# Side-chain edits at a nanobody interface with a RelE/ParE family toxin

The site on this type II toxin-antitoxin system RelE/ParE family toxin poses a mixed chemical problem. Its helices present aliphatic and aromatic side chains beside charged ones, and a neighboring strand exposes polar backbone groups. A binder has to cover the nonpolar surface without leaving buried polar groups unpartnered.

Target sequence: MGYSVRFTQYARNDLARLYDWLLQRAESGFTVVERALQAIRDGVTVLALAPLSCRKAVPADPFLRELVIGFGASGYVLLFEVESNQVVTVLAVRHQREDDYH

Starting nanobody sequence: EVQLVESGGRLVRTGGSLRLSCAASGFIFDILSVGWFRQAPGKEREVVAAIQIINGKTWHADFVKGRFTISRDNAKNTVYLQMNSLKPEDTAVYYCAALVYTFGRVFELLFYWGQGTQVTVSS

Co-folded model of the target and the binder:
Amino acid sequence: MGYSVRFTQYARNDLARLYDWLLQRAESGFTVVERALQAIRDGVTVLALAPLSCRKAVPADPFLRELVIGFGASGYVLLFEVESNQVVTVLAVRHQREDDYH
Amino acid sequence: EVQLVESGGRLVRTGGSLRLSCAASGFIFDILSVGWFRQAPGKEREVVAAIQIINGKTWHADFVKGRFTISRDNAKNTVYLQMNSLKPEDTAVYYCAALVYTFGRVFELLFYWGQGTQVTVSS
Repeated sequence: MGYSVRFTQYARNDLARLYDWLLQRAESGFTVVERALQAIRDGVTVLALAPLSCRKAVPADPFLRELVIGFGASGYVLLFEVESNQVVTVLAVRHQREDDYH
Repeated sequence: EVQLVESGGRLVRTGGSLRLSCAASGFIFDILSVGWFRQAPGKEREVVAAIQIINGKTWHADFVKGRFTISRDNAKNTVYLQMNSLKPEDTAVYYCAALVYTFGRVFELLFYWGQGTQVTVSS
């Protein structure tokens, strides 16, 4: 049994922003961009199969979760909600470093 | 499936101008970003410019800044590259490419390439 995974308009805007960031830094060629996109696609596969195995974003809400995707020296975080037994909605996508502020 | 078709490439003399077009067609999709890339013989493909479709924000590589301008016409699903003050080193095959979120039973975040259009700048 798998979940349908969809992205809000805000999360799709996040994808465009992160993609543009990669393009501006693609001095090493387009291959790094393709690998980053693949990492995100692989993460969505995890959400489709086992979203409740991902860590909770806040302790009080068992259906608001996040997935950390490692990629090179940085990574991505998908904030998502399990809306039903069949639907996952990604609410935001961001760089992992935004979470690592001290 | 998204199809991208470039047009407008031709032979021009140094100092000349060209406008390239990238028309998108296919089934229903969200285009998130469109970029222009180029590849000269024996070189790796490099990004020239990009535009975020939703907000219209643009970016241009330093080697074309002030000479090339990316723009869009969302009513026609078309993105343009205005190329001015052309130099022999601008000679390349120019490709458009789109980052696409496809709506359907399976999530897809895909990057589609056009077939390319040749730009040749002579001395």

Numbering runs sequentially along each chain and follows no antibody scheme. Every structure and binding effect described here is computed rather than measured. Each variant is made from, and compared with, the best design so far, called the current lead.

## L109D

If L109D were made, binding to the target would be expected to suffer. In the starting design, CDR3 residue L109 rests against target L15 and L37 and has a backbone hydrogen bond with target R41. The aspartate variant cannot be placed reliably on the target, so its contacts are unknown. A likely cause is the cost of bringing a carboxylate out of water and next to nonpolar side chains. The starting design remains the current lead.

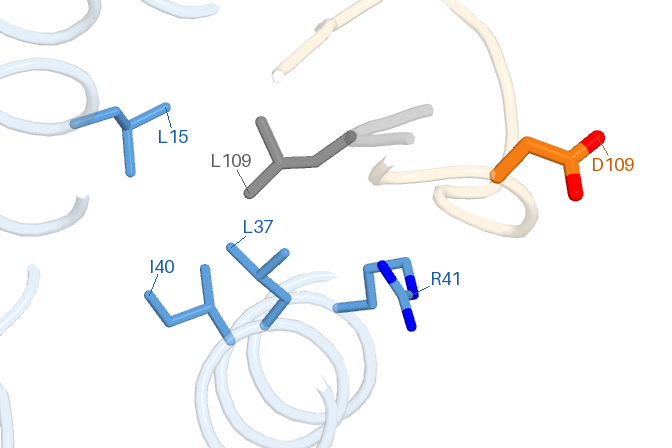
L109D, laid onto the earlier design's pose, with the old side chain in gray, the new one in orange and target L15, L37, I40 and R41 in blue. Here and below, any dashes link polar atoms that lie close in one sampled model; the text follows the consensus of the predictions, so the two can differ.

## Q52N

If Q52N is introduced, binding is predicted to improve. Q52, in CDR2, lies against target A16 and D20 and hydrogen bonds to the latter. Asparagine, one methylene shorter, keeps the hydrogen bond and gives up the packing.

Elsewhere, binder F29 gains a backbone hydrogen bond with target R12, and binder W59 and F111 reach target L23 and L37, respectively. Binder D30 loses its salt bridge to target R12, binder S33 its hydrogen bond to target D20, and binder F37 its contact with target L23. The shorter amide may let the surrounding surfaces settle together better. Q52N is carried forward.

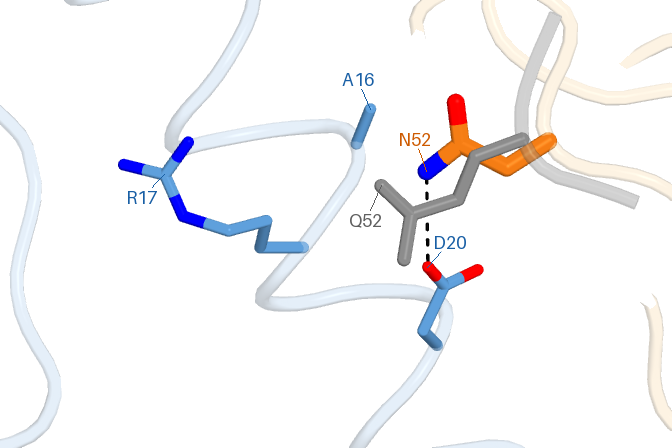
Q52N beside target A16, R17 and D20.

## F107A

F107A yields a binder that is predicted to grip the target far more firmly than the current lead does. The ring of F107, in CDR3, contacts target F7, R41 and V44. Alanine retains only F7 among these, but its backbone now hydrogen bonds to the backbone of target V5. The ring plausibly holds the loop away from the target strand, and removing it lets the main chains pair.

The salt bridge from binder D30 to target R12 returns, as does the contact of binder F37 with target L23. The recent gains at binder F29 and F111 disappear, along with packing between binder L109 and target R41. The current lead now carries Q52N and F107A.

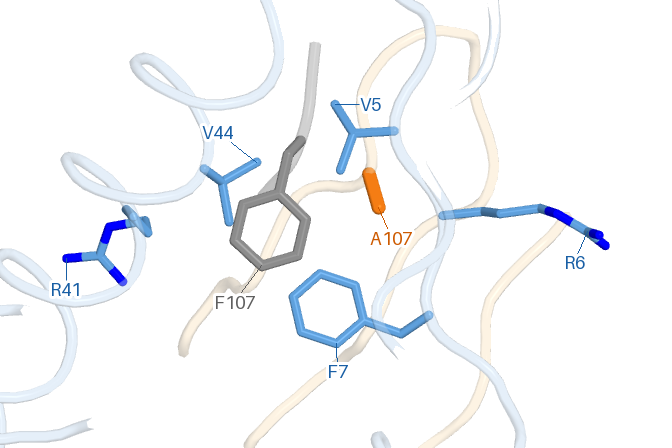
F107A with target V5, R6, F7, R41 and V44.

## V106T

Should V106T be adopted, the target is expected to be held far more weakly. V106, in CDR3, sits against target V5 and A48. Threonine has nearly the same shape but replaces a methyl with a hydroxyl, and it trades those contacts for a hydrogen bond to the V5 backbone. Binder R105 meanwhile loses its main-chain pairing with target V5 and exchanges packing against target S4 for a backbone hydrogen bond. The new polar bonds apparently do not repay the lost nonpolar fit and strand pairing, and valine stays.

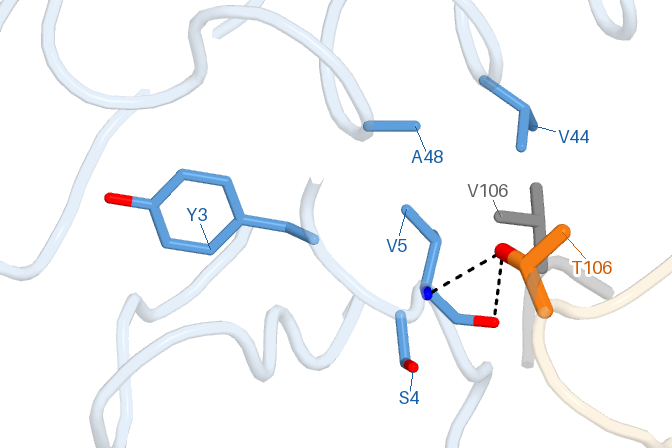
V106T with target Y3, S4, V5, V44 and A48.

## S33M

If S33M were made, predicted binding would be severely compromised. In this model of the current lead, S33 of CDR1 lies against target Y19 and hydrogen bonds to target D20. No dependable bound arrangement emerges with methionine. Its longer side chain lacks the hydroxyl and probably does not fit so close to the helix. The edit is not kept.

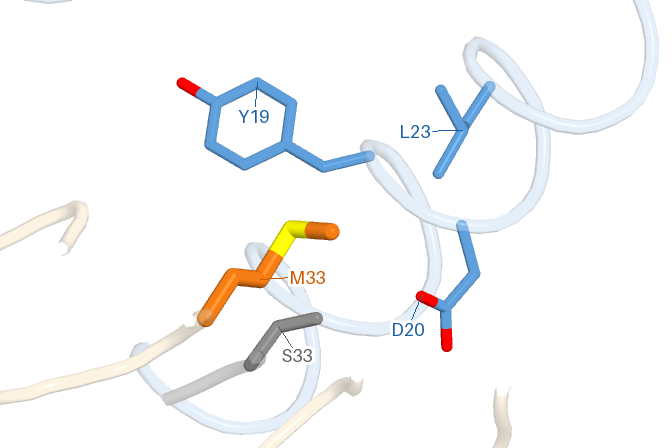
S33M near target Y19, D20 and L23.

## F103Y

If F103Y is introduced, computed binding stays about the same. The ring of F103, in CDR3, leans on target R12, whereas tyrosine only grazes it. The added hydroxyl finds no evident partner, and the looser contact seems to cost little. The current lead keeps phenylalanine.

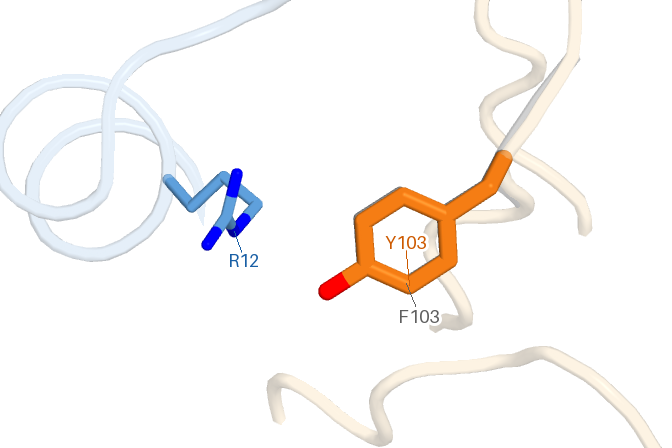
F103Y beside target R12.

## D30E

D30E yields a binder with about the same predicted grip as the current lead. Both acids form a salt bridge from CDR1 to target R12. The longer glutamate also lies along that arginine, while binder framework residue V47 loses contact with target L23. With the charge pairing preserved, the extra methylene appears to offer no net benefit, and D30 is retained.

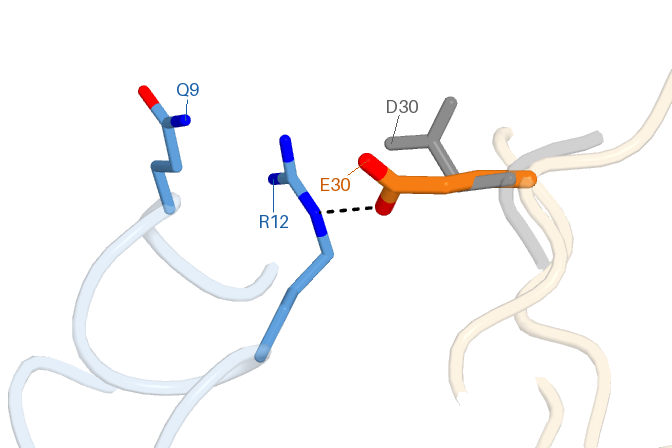
D30E with target Q9 and R12.

## N52T

Should N52T be adopted, the target is expected to be held about equally tightly. In this model, binder N52 makes only glancing contact with target N13, A16, R17 and D20, and threonine likewise just brushes A16 and D20. Taken with Q52N, this suggests that a compact side chain matters more here than the amide itself. Asparagine stays.

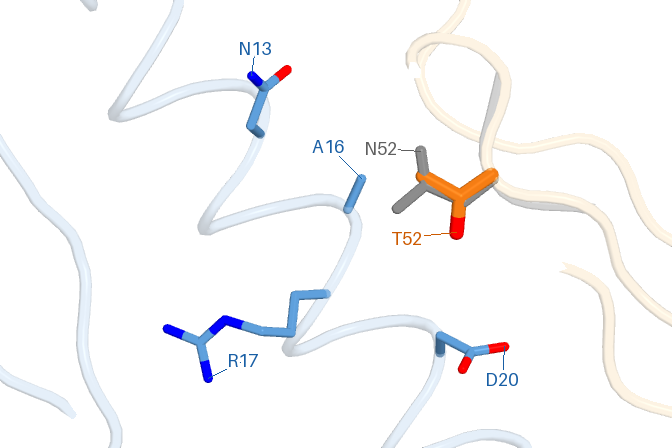
N52T with target N13, A16, R17 and D20.

## L99W

If L99W were made, binding would be expected to weaken greatly. L99, in CDR3, contacts target Y19 and L37. Tryptophan reaches the same partners and no new ones, while binder F37 loses contact with target L23. The indole may be too bulky for this space and displace the neighboring framework surface, although the contacts alone do not account for so large a loss. Leucine is kept.

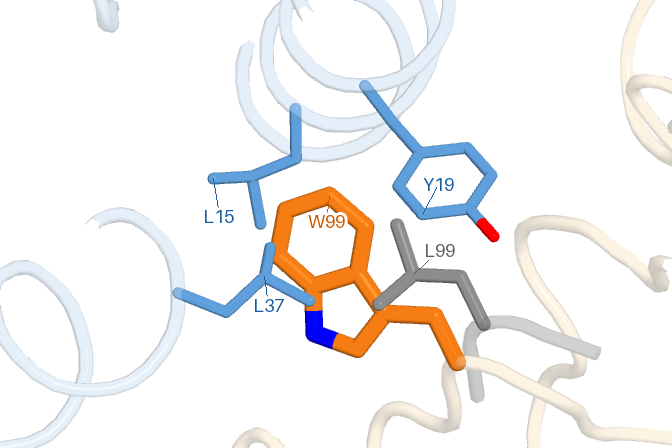
L99W among target L15, Y19 and L37.

## V106L

If V106L is introduced, binding is predicted to weaken sharply. Leucine keeps the contact that binder V106 makes with target V5, but meets target V44 in place of A48. Nonpolar character alone is therefore not enough. Because the similarly shaped but polar threonine also fares badly, the position seems to need both the compact, beta-branched form of valine and its hydrocarbon surface. The current lead is unchanged.

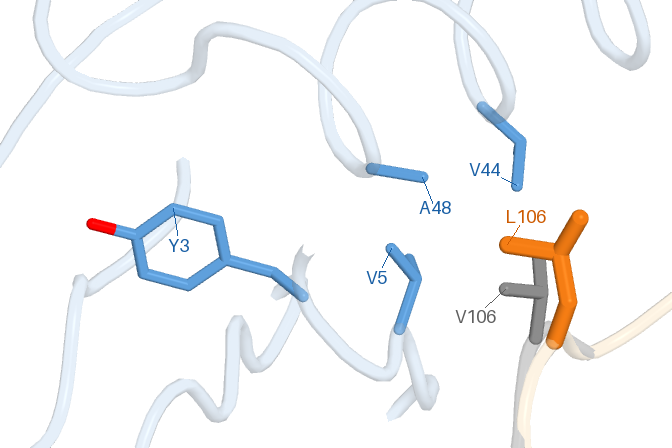
V106L with target Y3, V5, V44 and A48.

## Y101L

Y101L yields a binder that, as modelled, grips the target more firmly than the current lead. Y101, in CDR3, lies against target F7 and R12 and hydrogen bonds to the F7 backbone. Leucine gives up that bond but keeps both packing partners, adds target L15 and has a backbone hydrogen bond with R12.

Binder L32 gains contact with target R12, and binder L109 with target I40. Binder D30 exchanges its salt bridge to target R12 for a backbone hydrogen bond. A closer nonpolar fit plausibly outweighs the lost polar interactions. Y101L joins Q52N and F107A in the current lead.

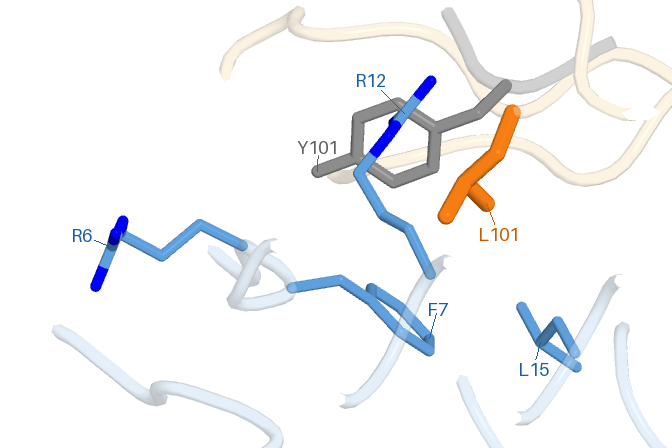
Y101L with target R6, F7, R12 and L15.

## T102Y

Should T102Y be adopted, the target is predicted to be held more weakly. T102, in CDR3, only skims target R12, and tyrosine makes no consistent contact with the target. The losses appear elsewhere: binder D30 and L32 lose their interactions with target R12, and binder L109 parts from target L37. Replacing a small beta-branched residue with a large ring may alter the loop's conformation and so disturb its neighbors. Threonine stays.

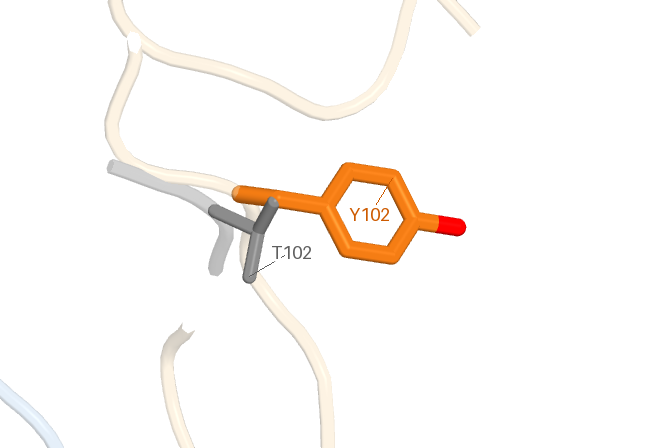
T102Y, with no target residue near enough to be drawn.

## S33I

If S33I were made, computed binding would be badly compromised. Binder S33 sits against target Y19 in the current lead, whereas the isoleucine variant has no trustworthy placement on the target. Flexible methionine and branched isoleucine thus behave alike. Crowding is a reasonable explanation, but both edits also remove the hydroxyl, so size and polarity cannot be separated. Serine is retained.

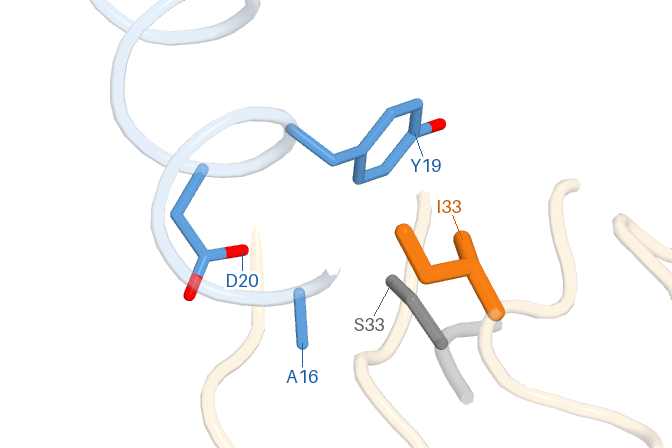
S33I near target A16, Y19 and D20.

## D30Q

If D30Q is introduced, binding is expected to stay about the same. Binder D30 now engages target R12 through a backbone hydrogen bond, and neutral glutamine preserves it. Together with D30E, this suggests that neither the negative charge nor the exact side-chain length is critical here. The edit is not carried forward.

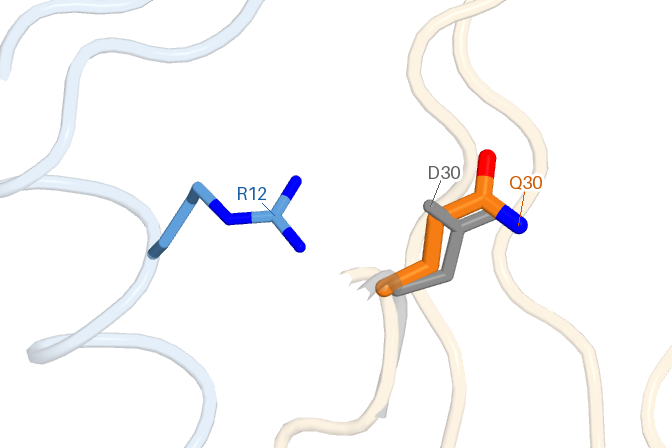
D30Q beside target R12.

## L99F

L99F yields a binder that is predicted to grip the target less firmly than the current lead. Phenylalanine contacts target Y19 and L37 as leucine does, but binder L109 loses target L37 and binder D30 loses its backbone hydrogen bond with target R12. The penalty is smaller than with tryptophan, consistent with a leucine-sized space that becomes more strained as the ring grows. L99 stays.

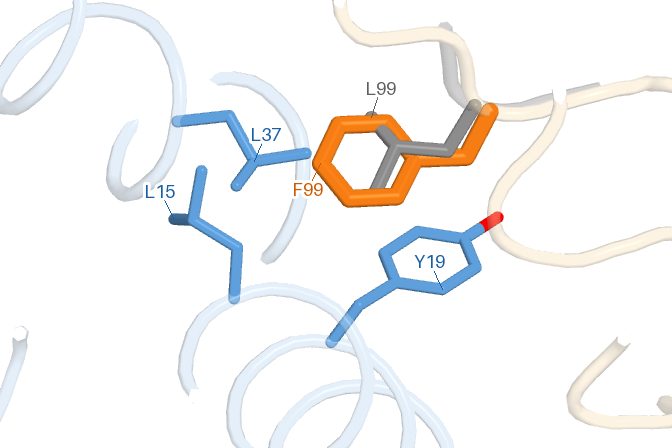
L99F among target L15, Y19 and L37.

## R105K

Should R105K be adopted, the modelled hold on the target is about as tight as before. R105, in CDR3, contacts target S4, pairs its backbone with that of target V5 and hydrogen bonds to the backbone of target Y3. Lysine keeps all but the bond to Y3. The main-chain pairing, which either residue can supply, probably matters more than the guanidinium group. The current lead keeps arginine.

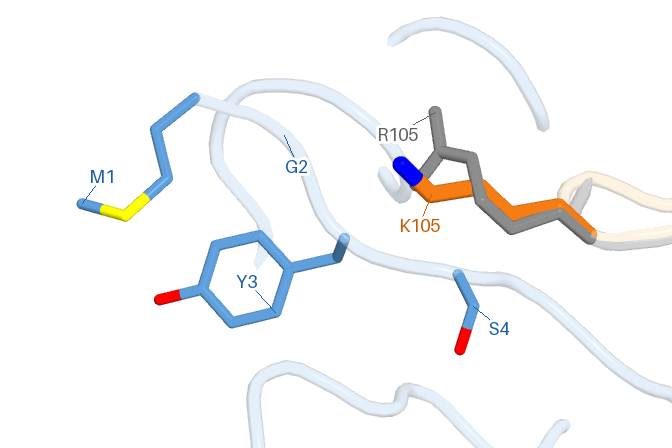
R105K with target M1, G2, Y3 and S4.

## I54N

If I54N were made, predicted binding would be essentially untouched. I54, in CDR2, rests on target R12 and N13, and asparagine replaces this packing with a hydrogen bond to N13. On this polar stretch of helix, the two kinds of interaction seem to be worth about the same. Isoleucine is retained.

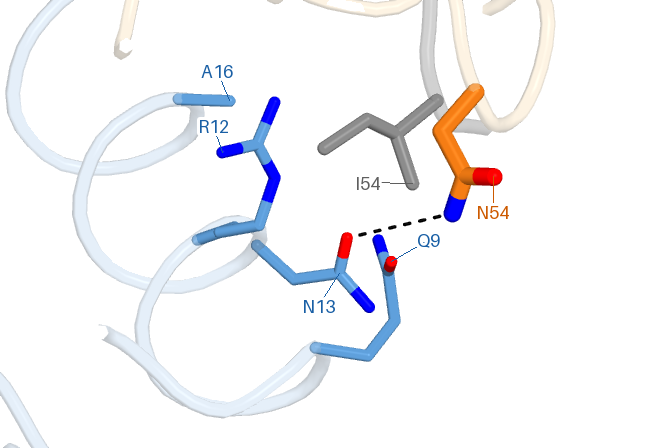
I54N with target Q9, R12, N13 and A16.

## Q52N, Y101L and F107A together

The best design in the series carries Q52N, Y101L and F107A. It is predicted to bind far better than the starting nanobody, and its interface is modelled with confidence.

Final sequence: EVQLVESGGRLVRTGGSLRLSCAASGFIFDILSVGWFRQAPGKEREVVAAINIINGKTWHADFVKGRFTISRDNAKNTVYLQMNSLKPEDTAVYYCAALVLTFGRVAELLFYWGQGTQVTVSS

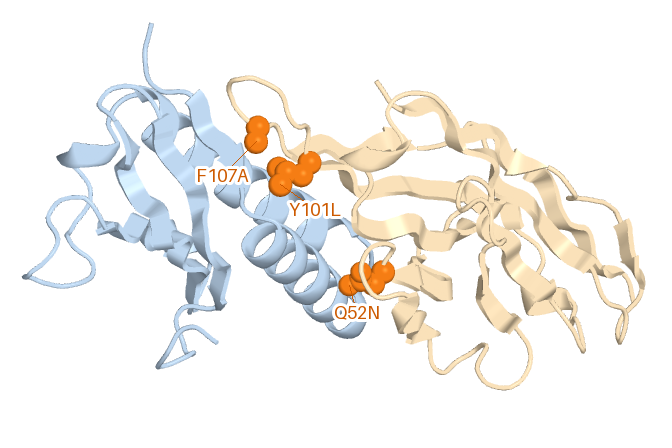
The whole final complex, with the target in pale blue, the binder in pale orange and the side chains changed by Q52N, Y101L and F107A as orange spheres.

The predictions favor a CDR3 that pairs with the target strand and presents modestly sized nonpolar side chains. Binder positions 105 and 107 hydrogen bond through their backbones to target V5, with arginine or lysine acceptable at 105 and alanine much preferred to phenylalanine at 107. Between them, valine at 106 fits against target V5 and A48. Leucines at binder positions 99, 101 and 109 together cover target F7, L15, Y19, L37 and I40.

Along the target helix that bears Y19 and D20, the predictions favor serine at binder position 33 and a short polar residue, asparagine or threonine, at 52. Binder F37, V47, W59, F111 and W113 extend the interface over target Y19, L23, Q24 and F30, and binder L32 meets target R12 and L15, though no variant tests these positions. Binder positions 30, 54 and 103, around target R12, tolerate the substitutions tried.

The binder features to avoid, by these predictions, are aromatic bulk at 99, 102 and 107, larger hydrophobic residues at 33, a polar or longer side chain at 106, and a negative charge at 109. Across this site, computed binding favors close fit and backbone pairing over added side-chain size.